The starting design is an 89-residue helical minibinder set against a carrier domain-containing protein from Paraglaciecola. Every structure here is computed, and every statement about binding comes from a prediction, not a measurement.

Target: MTHDEIQSLVFAALELTNQSREDDAQVPISPETALFGKQGHLDSMGLVALLIDIEDMLLDQDIQVSLSDERAMSAANSPFKNVSSLVEHIDKLLSGE

Starting design: SLSPDEQAKIILEYVLKKMYLVFTTVVRKKAKEKGKDVDKVLKEFDKEAKAALKEIKEEAKKTPKLAEKLLELLQKAIKFFDGFYNKLD

The predicted pose of the binder on its target:
């Protein structure tokens, strides 16, 4: 998958997240959007639900990957901090297996 | 076929396991970022997380109509994981 395809998949997962949120609590959908941690739009359940949704979307394309496995722990940066870091994390997992 | 309460038990155990795995990663990264003793933090996290998850699983076993209470039990796990993460500040 290309970077743009991975980013579009993450954006689609955030659209699903927003379907369960009030109009005044929507997560902005952009490459810079903060996800988890300080300034993040997601609590622990929101983060886990987002990752589950992404893993399910990848499985629908016959791609079986865990976004929370040991390779996530080897990254120097915080992979769940924002959309851009999550896209990079997914890209590394899919290309560096 | 599985009843709604049997499905809720499977979902609960799956989500709790996923939360544990995700938060092992995010706790490790925050401990490194804050300059803490990562091995000590992870040992404390592991001990406390396993105790919290065990309590939640025991409560689930005693809960009639588990499907109706699934979110309440997940909220207890959320409180633990967010609380542990935030105390590393």
């Amino acid at each position: 998958m290309t970077h743009d395809e991975i980013q579009s998949l993450v954006f689609a997962a955030l659209e699903l997240t927003n379907q369960s949120r009030e109009d005044d609590a929507q997560v902005p959908i952009s490459p810079e959007t903060a996800l988890f941690g300080k300034q993040g739009h997601l609590d622990s359940m929101g983060l886990v639900a987002l990752l589950i949704d992404i893993e399910d979307m990848l499985l629908d394309q016959d791609i079986q990957v865990s976004l929370s496995d040991e390779r996530a722990m080897s990254a120097a940066n915080s992979p769940f901090k924002n959309v851009s870091s999550l896209v990079e994390h997914i890209d590394k997992l899919l290309s560096g297996e | 076929s599985l009843s709604p309460d049997e499905q809720a038990k499977i979902i609960l155990e799956y989500v709790l396991k996923k939360m544990y795995l995700v938060f092992t990663t995010v706790v490790r990264k925050k401990a490194k970022e804050k300059g803490k003793d990562v091995d000590k933090v992870l040992k404390e996290f592991d001990k406390e997380a396993k105790a919290a998850l065990k309590e939640i699983k025991e409560e689930a076993k005693k809960t009639p109509k588990l499907a109706e209470k699934l979110l309440e039990l997940l909220q207890k796990a959320i409180k633990f994981f967010d609380g542990f993460y935030n105390k590393l500040d």

Binder helix 1 lies across a largely hydrophobic surface that includes target F36, M45, L47, V48, L51, I52, M73 and F80, and binder K18 forms a salt bridge with target E55. Helix 3 adds I78, D82 and Y85, which meet the target around M45, S44 and F36.

## Trial 1: D82->K

Binder D82 hydrogen-bonds to the side chain and backbone of target S44, close to the like charge of target D43. When D82->K is applied, binding is predicted to weaken. The variant has no reliable placement on the target. Lysine removes the charge repulsion but cannot accept hydrogen bonds with its side chain, which may matter more.

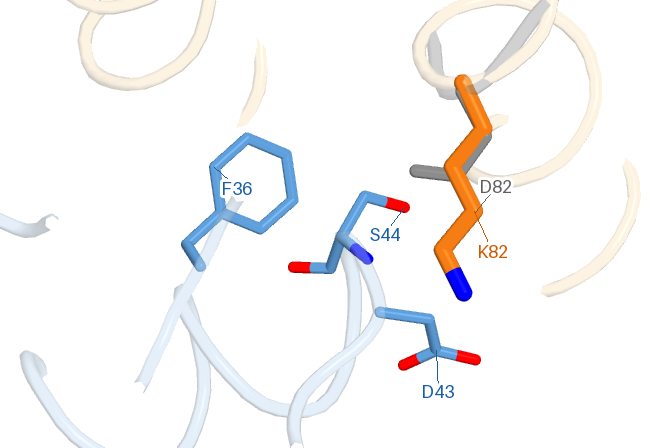
D82->K laid onto the earlier design's pose, with the old side chain gray, the new one orange, and target F36, D43 and S44 blue. The close-ups each come from a single predicted structure, whose polar contacts are dashed; the description keeps to bonds found in a majority of the models.

## Trial 2: V22->Q

Binder V22 nestles among target L47, V48, L51 and F80. For the V22->Q variant, the modelled interface binds worse. Its position on the target is uncertain, but a polar amide is probably costly to bury among these hydrophobic side chains.

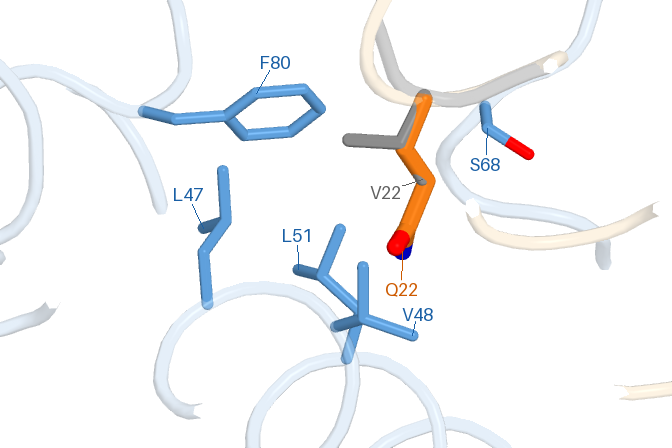
V22->Q laid onto the earlier pose, with target L47, V48, L51 and F80.

## Trial 3: D82->E

D82->E lengthens the binder side chain that hydrogen-bonds to target S44. Set against the target, the variant shows a predicted loss in affinity. No dependable bound structure emerges. Since the charge is unchanged, aspartate's shorter reach seems to matter.

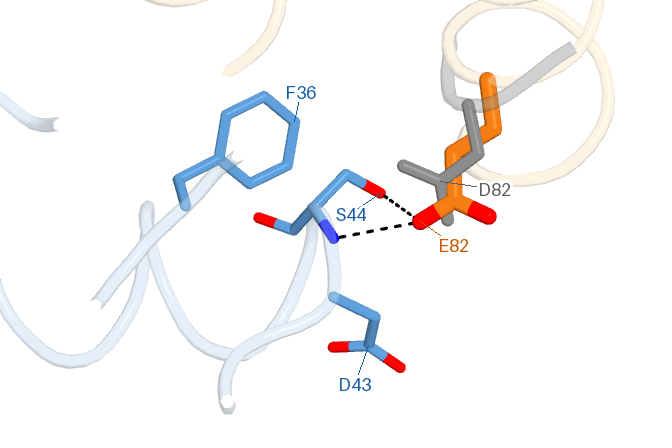
D82->E beside target F36, D43 and S44.

## Trial 4: F23->M

Binder F23 rests against target F36 and S44. The sequence containing F23->M is predicted to bind far more tightly and becomes the current lead. Methionine touches the same residues, so the contacts alone do not explain the gain. Its flexible chain may fit where a rigid ring is crowded.

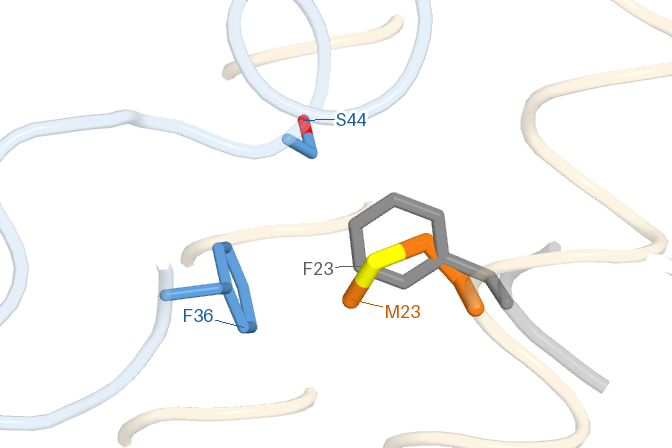
F23->M beside target F36 and S44.

## Trial 5: D82->T

D82->T puts a neutral, branched residue in place of the binder aspartate bonded to target S44. With it, the binder is expected to grip the target far worse. The complex cannot be modelled with confidence. A hydroxyl is probably a poor substitute for the carboxylate's hydrogen bonding.

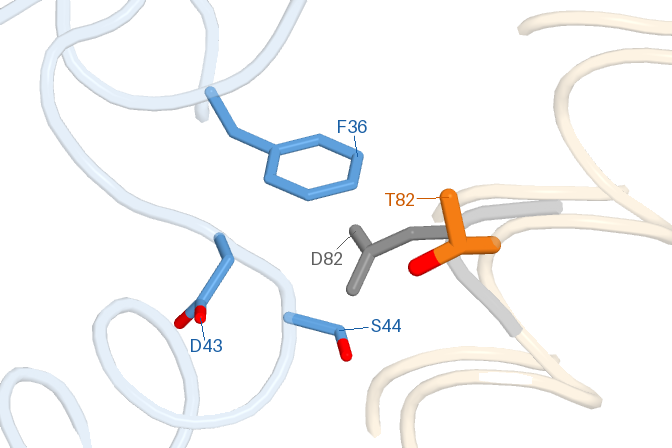
D82->T with target F36, D43 and S44.

## Trial 6: V22->L

Binder V22 occupies the patch formed by target L47, V48, L51 and F80. When V22->L is applied, predicted binding weakens sharply. Leucine keeps those neighbours and adds target S68, while binder K29 and D82 gain contact with target P79 and D43, respectively. These additions do not explain the loss, though the larger side chain may shift how the helix sits.

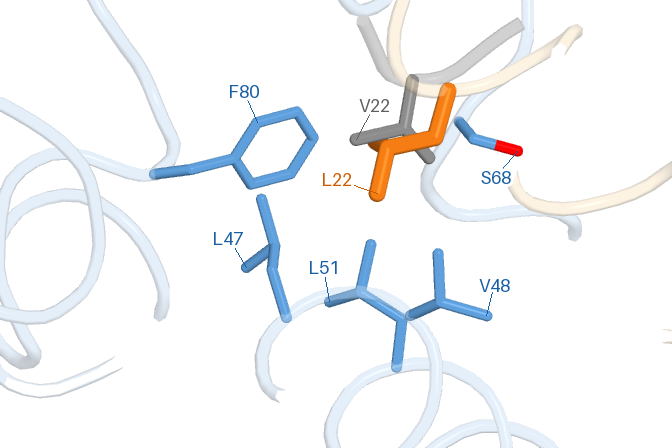
V22->L among target L47, V48, L51, S68 and F80.

## Trial 7: F81->H

Binder F81, on helix 3, only grazes target S44. For the F81->H variant, the computed interface binds far worse. Histidine makes the same marginal contact, so the cause may lie within the binder, where phenylalanine could help hold the helices together.

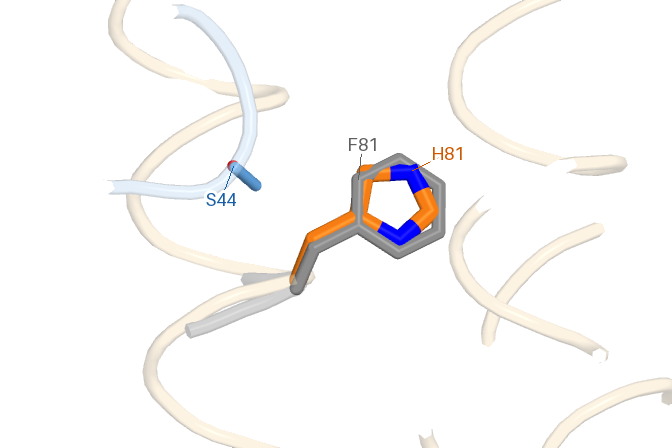
F81->H near target S44.

## Trial 8: V26->F

Binder V26 lies against target F36 and F80. Variant V26->F gives a computed loss in affinity. The ring keeps both partners and reaches target L47, S78 and K81. Elsewhere, binder Y14 and K18 gain hydrogen bonds and binder L21 meets target M73. However, binder V22 leaves target L51, binder K29 loses its bond to the backbone of target A75, and binder D82 fits less closely against target S44. The added bulk appears to displace useful contacts.

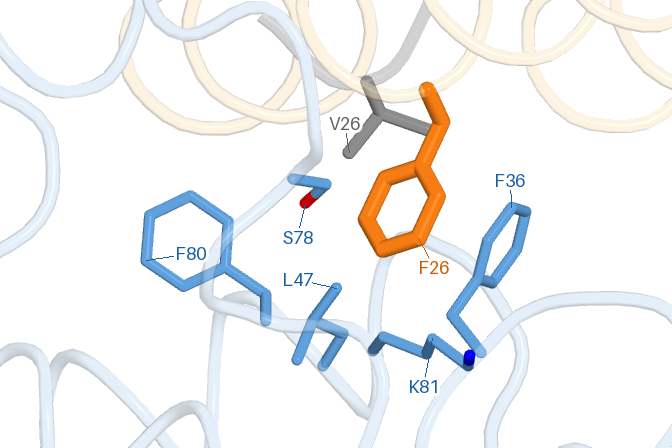
V26->F with target F36, L47, S78, F80 and K81.

## Trial 9: K18->A

In the current lead, binder K18 runs along target V48 and I52, pairs with target E55 and hydrogen-bonds to target S68. The sequence containing K18->A is predicted to bind far more loosely. Its binding geometry is unresolved. Alanine likely gives up both the polar interactions and the cover provided by lysine's hydrocarbon stem.

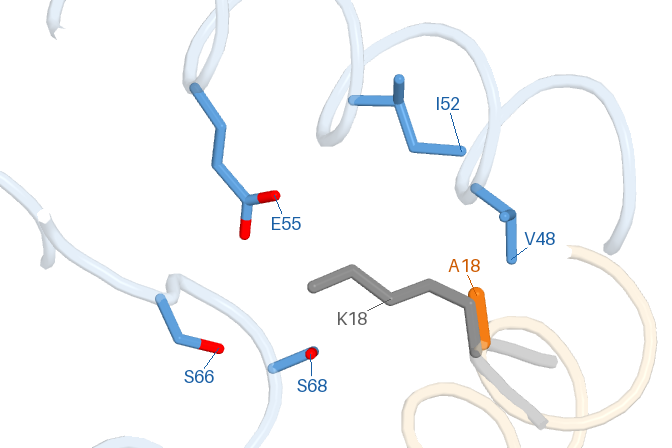
K18->A laid onto the earlier pose, with target V48, I52, E55 and S68.

## Trial 10: I78->S

Binder I78 contacts target D43 and M45. With I78->S, the binder is predicted to grip far better, and this variant becomes the current lead. Serine stays against target M45 and hydrogen-bonds to its backbone, while both its own backbone and its hydroxyl bond to target S44. Binder Q75 now reaches target M45, and binder M19 leaves target S44. A small polar residue probably lets helix 3 approach and satisfy polar groups at the start of the target helix.

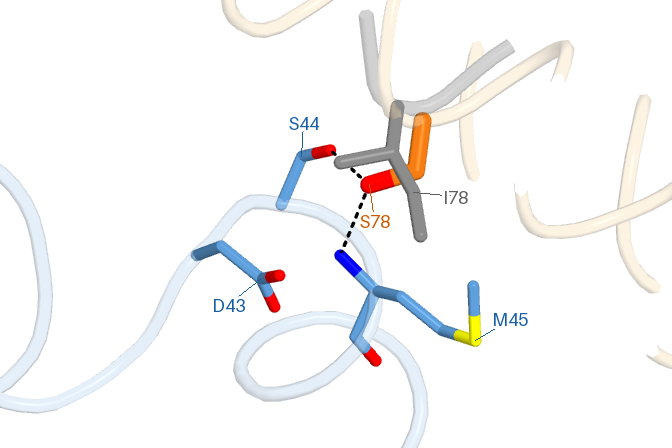
I78->S beside target D43, S44 and M45.

## Trial 11: R28->A

Binder R28 only brushes target M73. When R28->A is applied, modelled binding strengthens, and the change joins the current lead. Alanine sits directly against target M73, suggesting that the methionine prefers a small nonpolar neighbour to a long charged one.

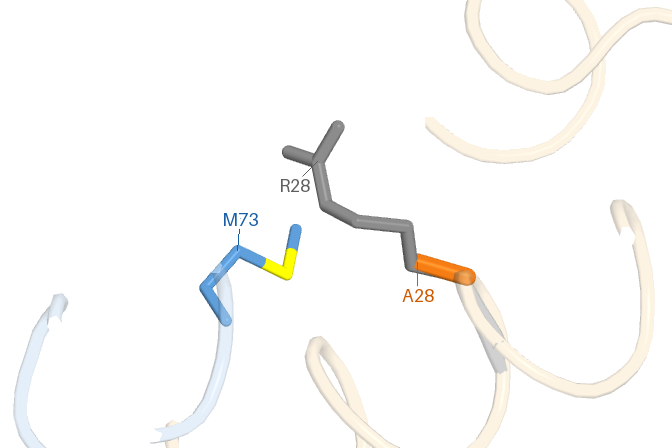
R28->A beside target M73.

## Trial 12: S78->I

Binder S78 hydrogen-bonds to target S44 and M45. For the S78->I variant, which restores the starting residue, the interface is expected to bind worse. Isoleucine still touches target M45, but the hydrogen bonds vanish. New contacts from binder V15 to target M45 and binder M19 to target S44 apparently fail to compensate.

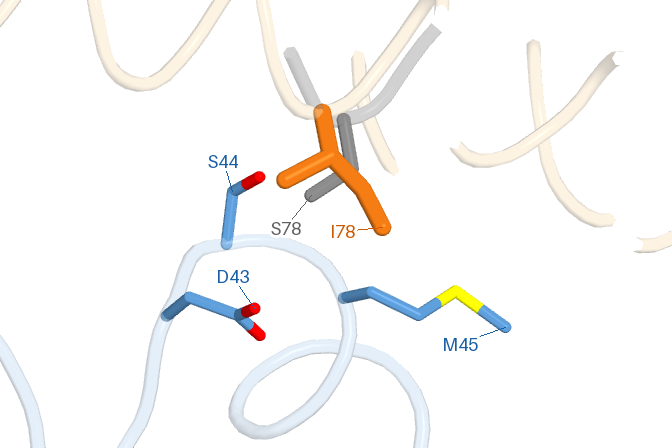
S78->I with target D43, S44 and M45.

## Trial 13: L21->F

Binder L21 has only glancing contact with target S68. Variant L21->F shows essentially no change in predicted affinity, and the current lead stands. The ring hardly reaches target S68 either, so its bulk seems to go unused.

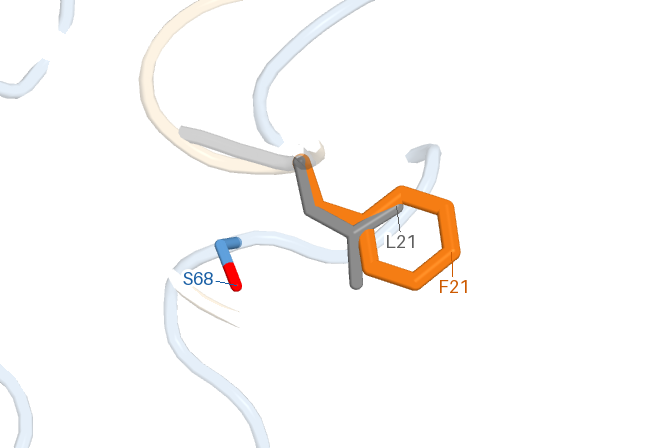
L21->F near target S68.

## Trial 14: L21->A

L21->A shortens the same binder side chain near target S68. This sequence is computed to bind about as tightly as the current lead, which is kept. Alanine's contact is equally faint, suggesting that this position contributes little to the interface.

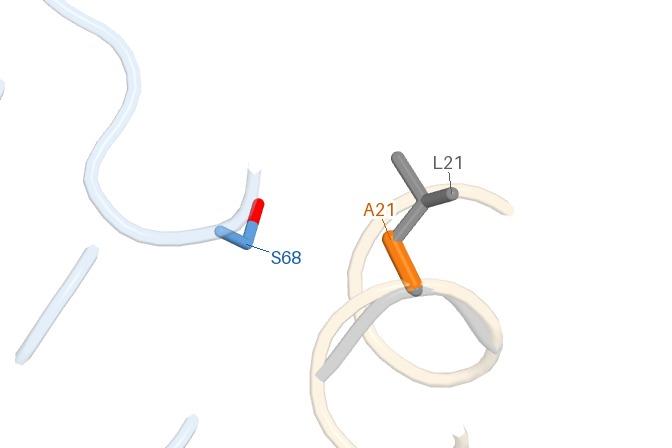
L21->A near target S68.

## Trial 15: Y85->M

Binder Y85 covers F36 and G37 in a target loop. With Y85->M, the binder is expected to grip worse. Methionine retains target F36 but loses G37. A flat ring probably covers this stretch of loop better than a narrow chain.

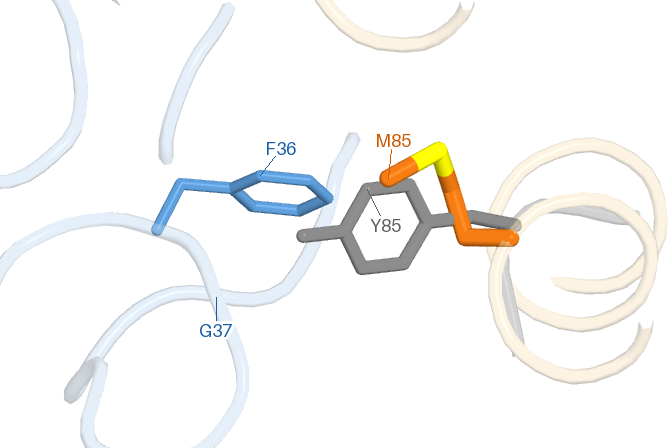
Y85->M beside target F36 and G37.

## Trial 16: S78->Q

Binder S78 holds target S44 and M45 through hydrogen bonds. When S78->Q is applied, predicted binding stays about the same, and the current lead keeps serine. Glutamine hydrogen-bonds to target D43 instead and lies against both it and target M45, while binder D82 loses some contact with target S44. One polar arrangement seems able to replace the other, so small size may not be essential here.

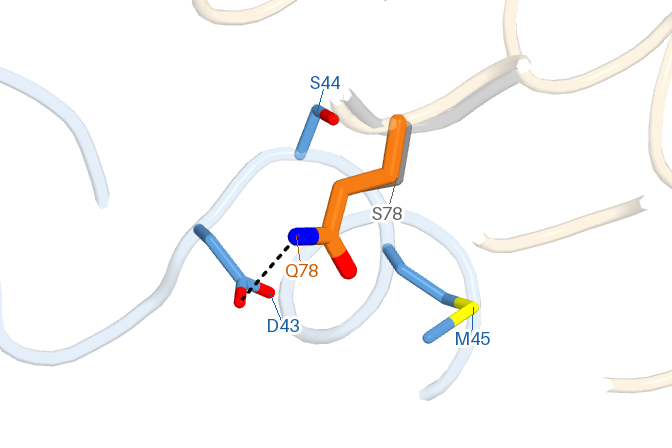
S78->Q with target D43, S44 and M45.

## The resulting design

The best design carries F23->M, I78->S and R28->A. It is predicted to bind far better than the start, with a confidently modelled interface.

Final design: SLSPDEQAKIILEYVLKKMYLVMTTVVAKKAKEKGKDVDKVLKEFDKEAKAALKEIKEEAKKTPKLAEKLLELLQKASKFFDGFYNKLD

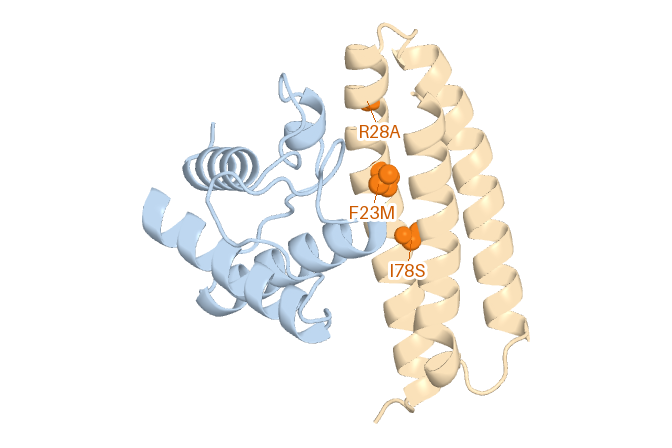
The final complex, with the target pale blue, the binder pale orange, and the changed side chains M23, A28 and S78 as orange spheres.

## What this target wants

Along binder helix 1, the predictions favor nonpolar side chains of modest size: valine at 22 and 26 against the hydrophobic patch around target F80, methionine at 23 beside target F36, and alanine at 28 against target M73. They also favor lysine at 18, paired with target E55. Binder position 21 tolerates both a larger and a smaller residue.

On binder helix 3, they favor hydrogen bonding to the target's D43 to M45 stretch, with serine or glutamine at 78 and aspartate at 82, despite the nearby negative charge. Binder F81 and Y85 are best kept, although F81 scarcely meets the target.

The changes to avoid in the binder, by these predictions, are extra bulk at 22 or 26, a polar amide at 22, shortening K18 and replacing D82. A side chain that reaches more of the target does not necessarily improve predicted binding.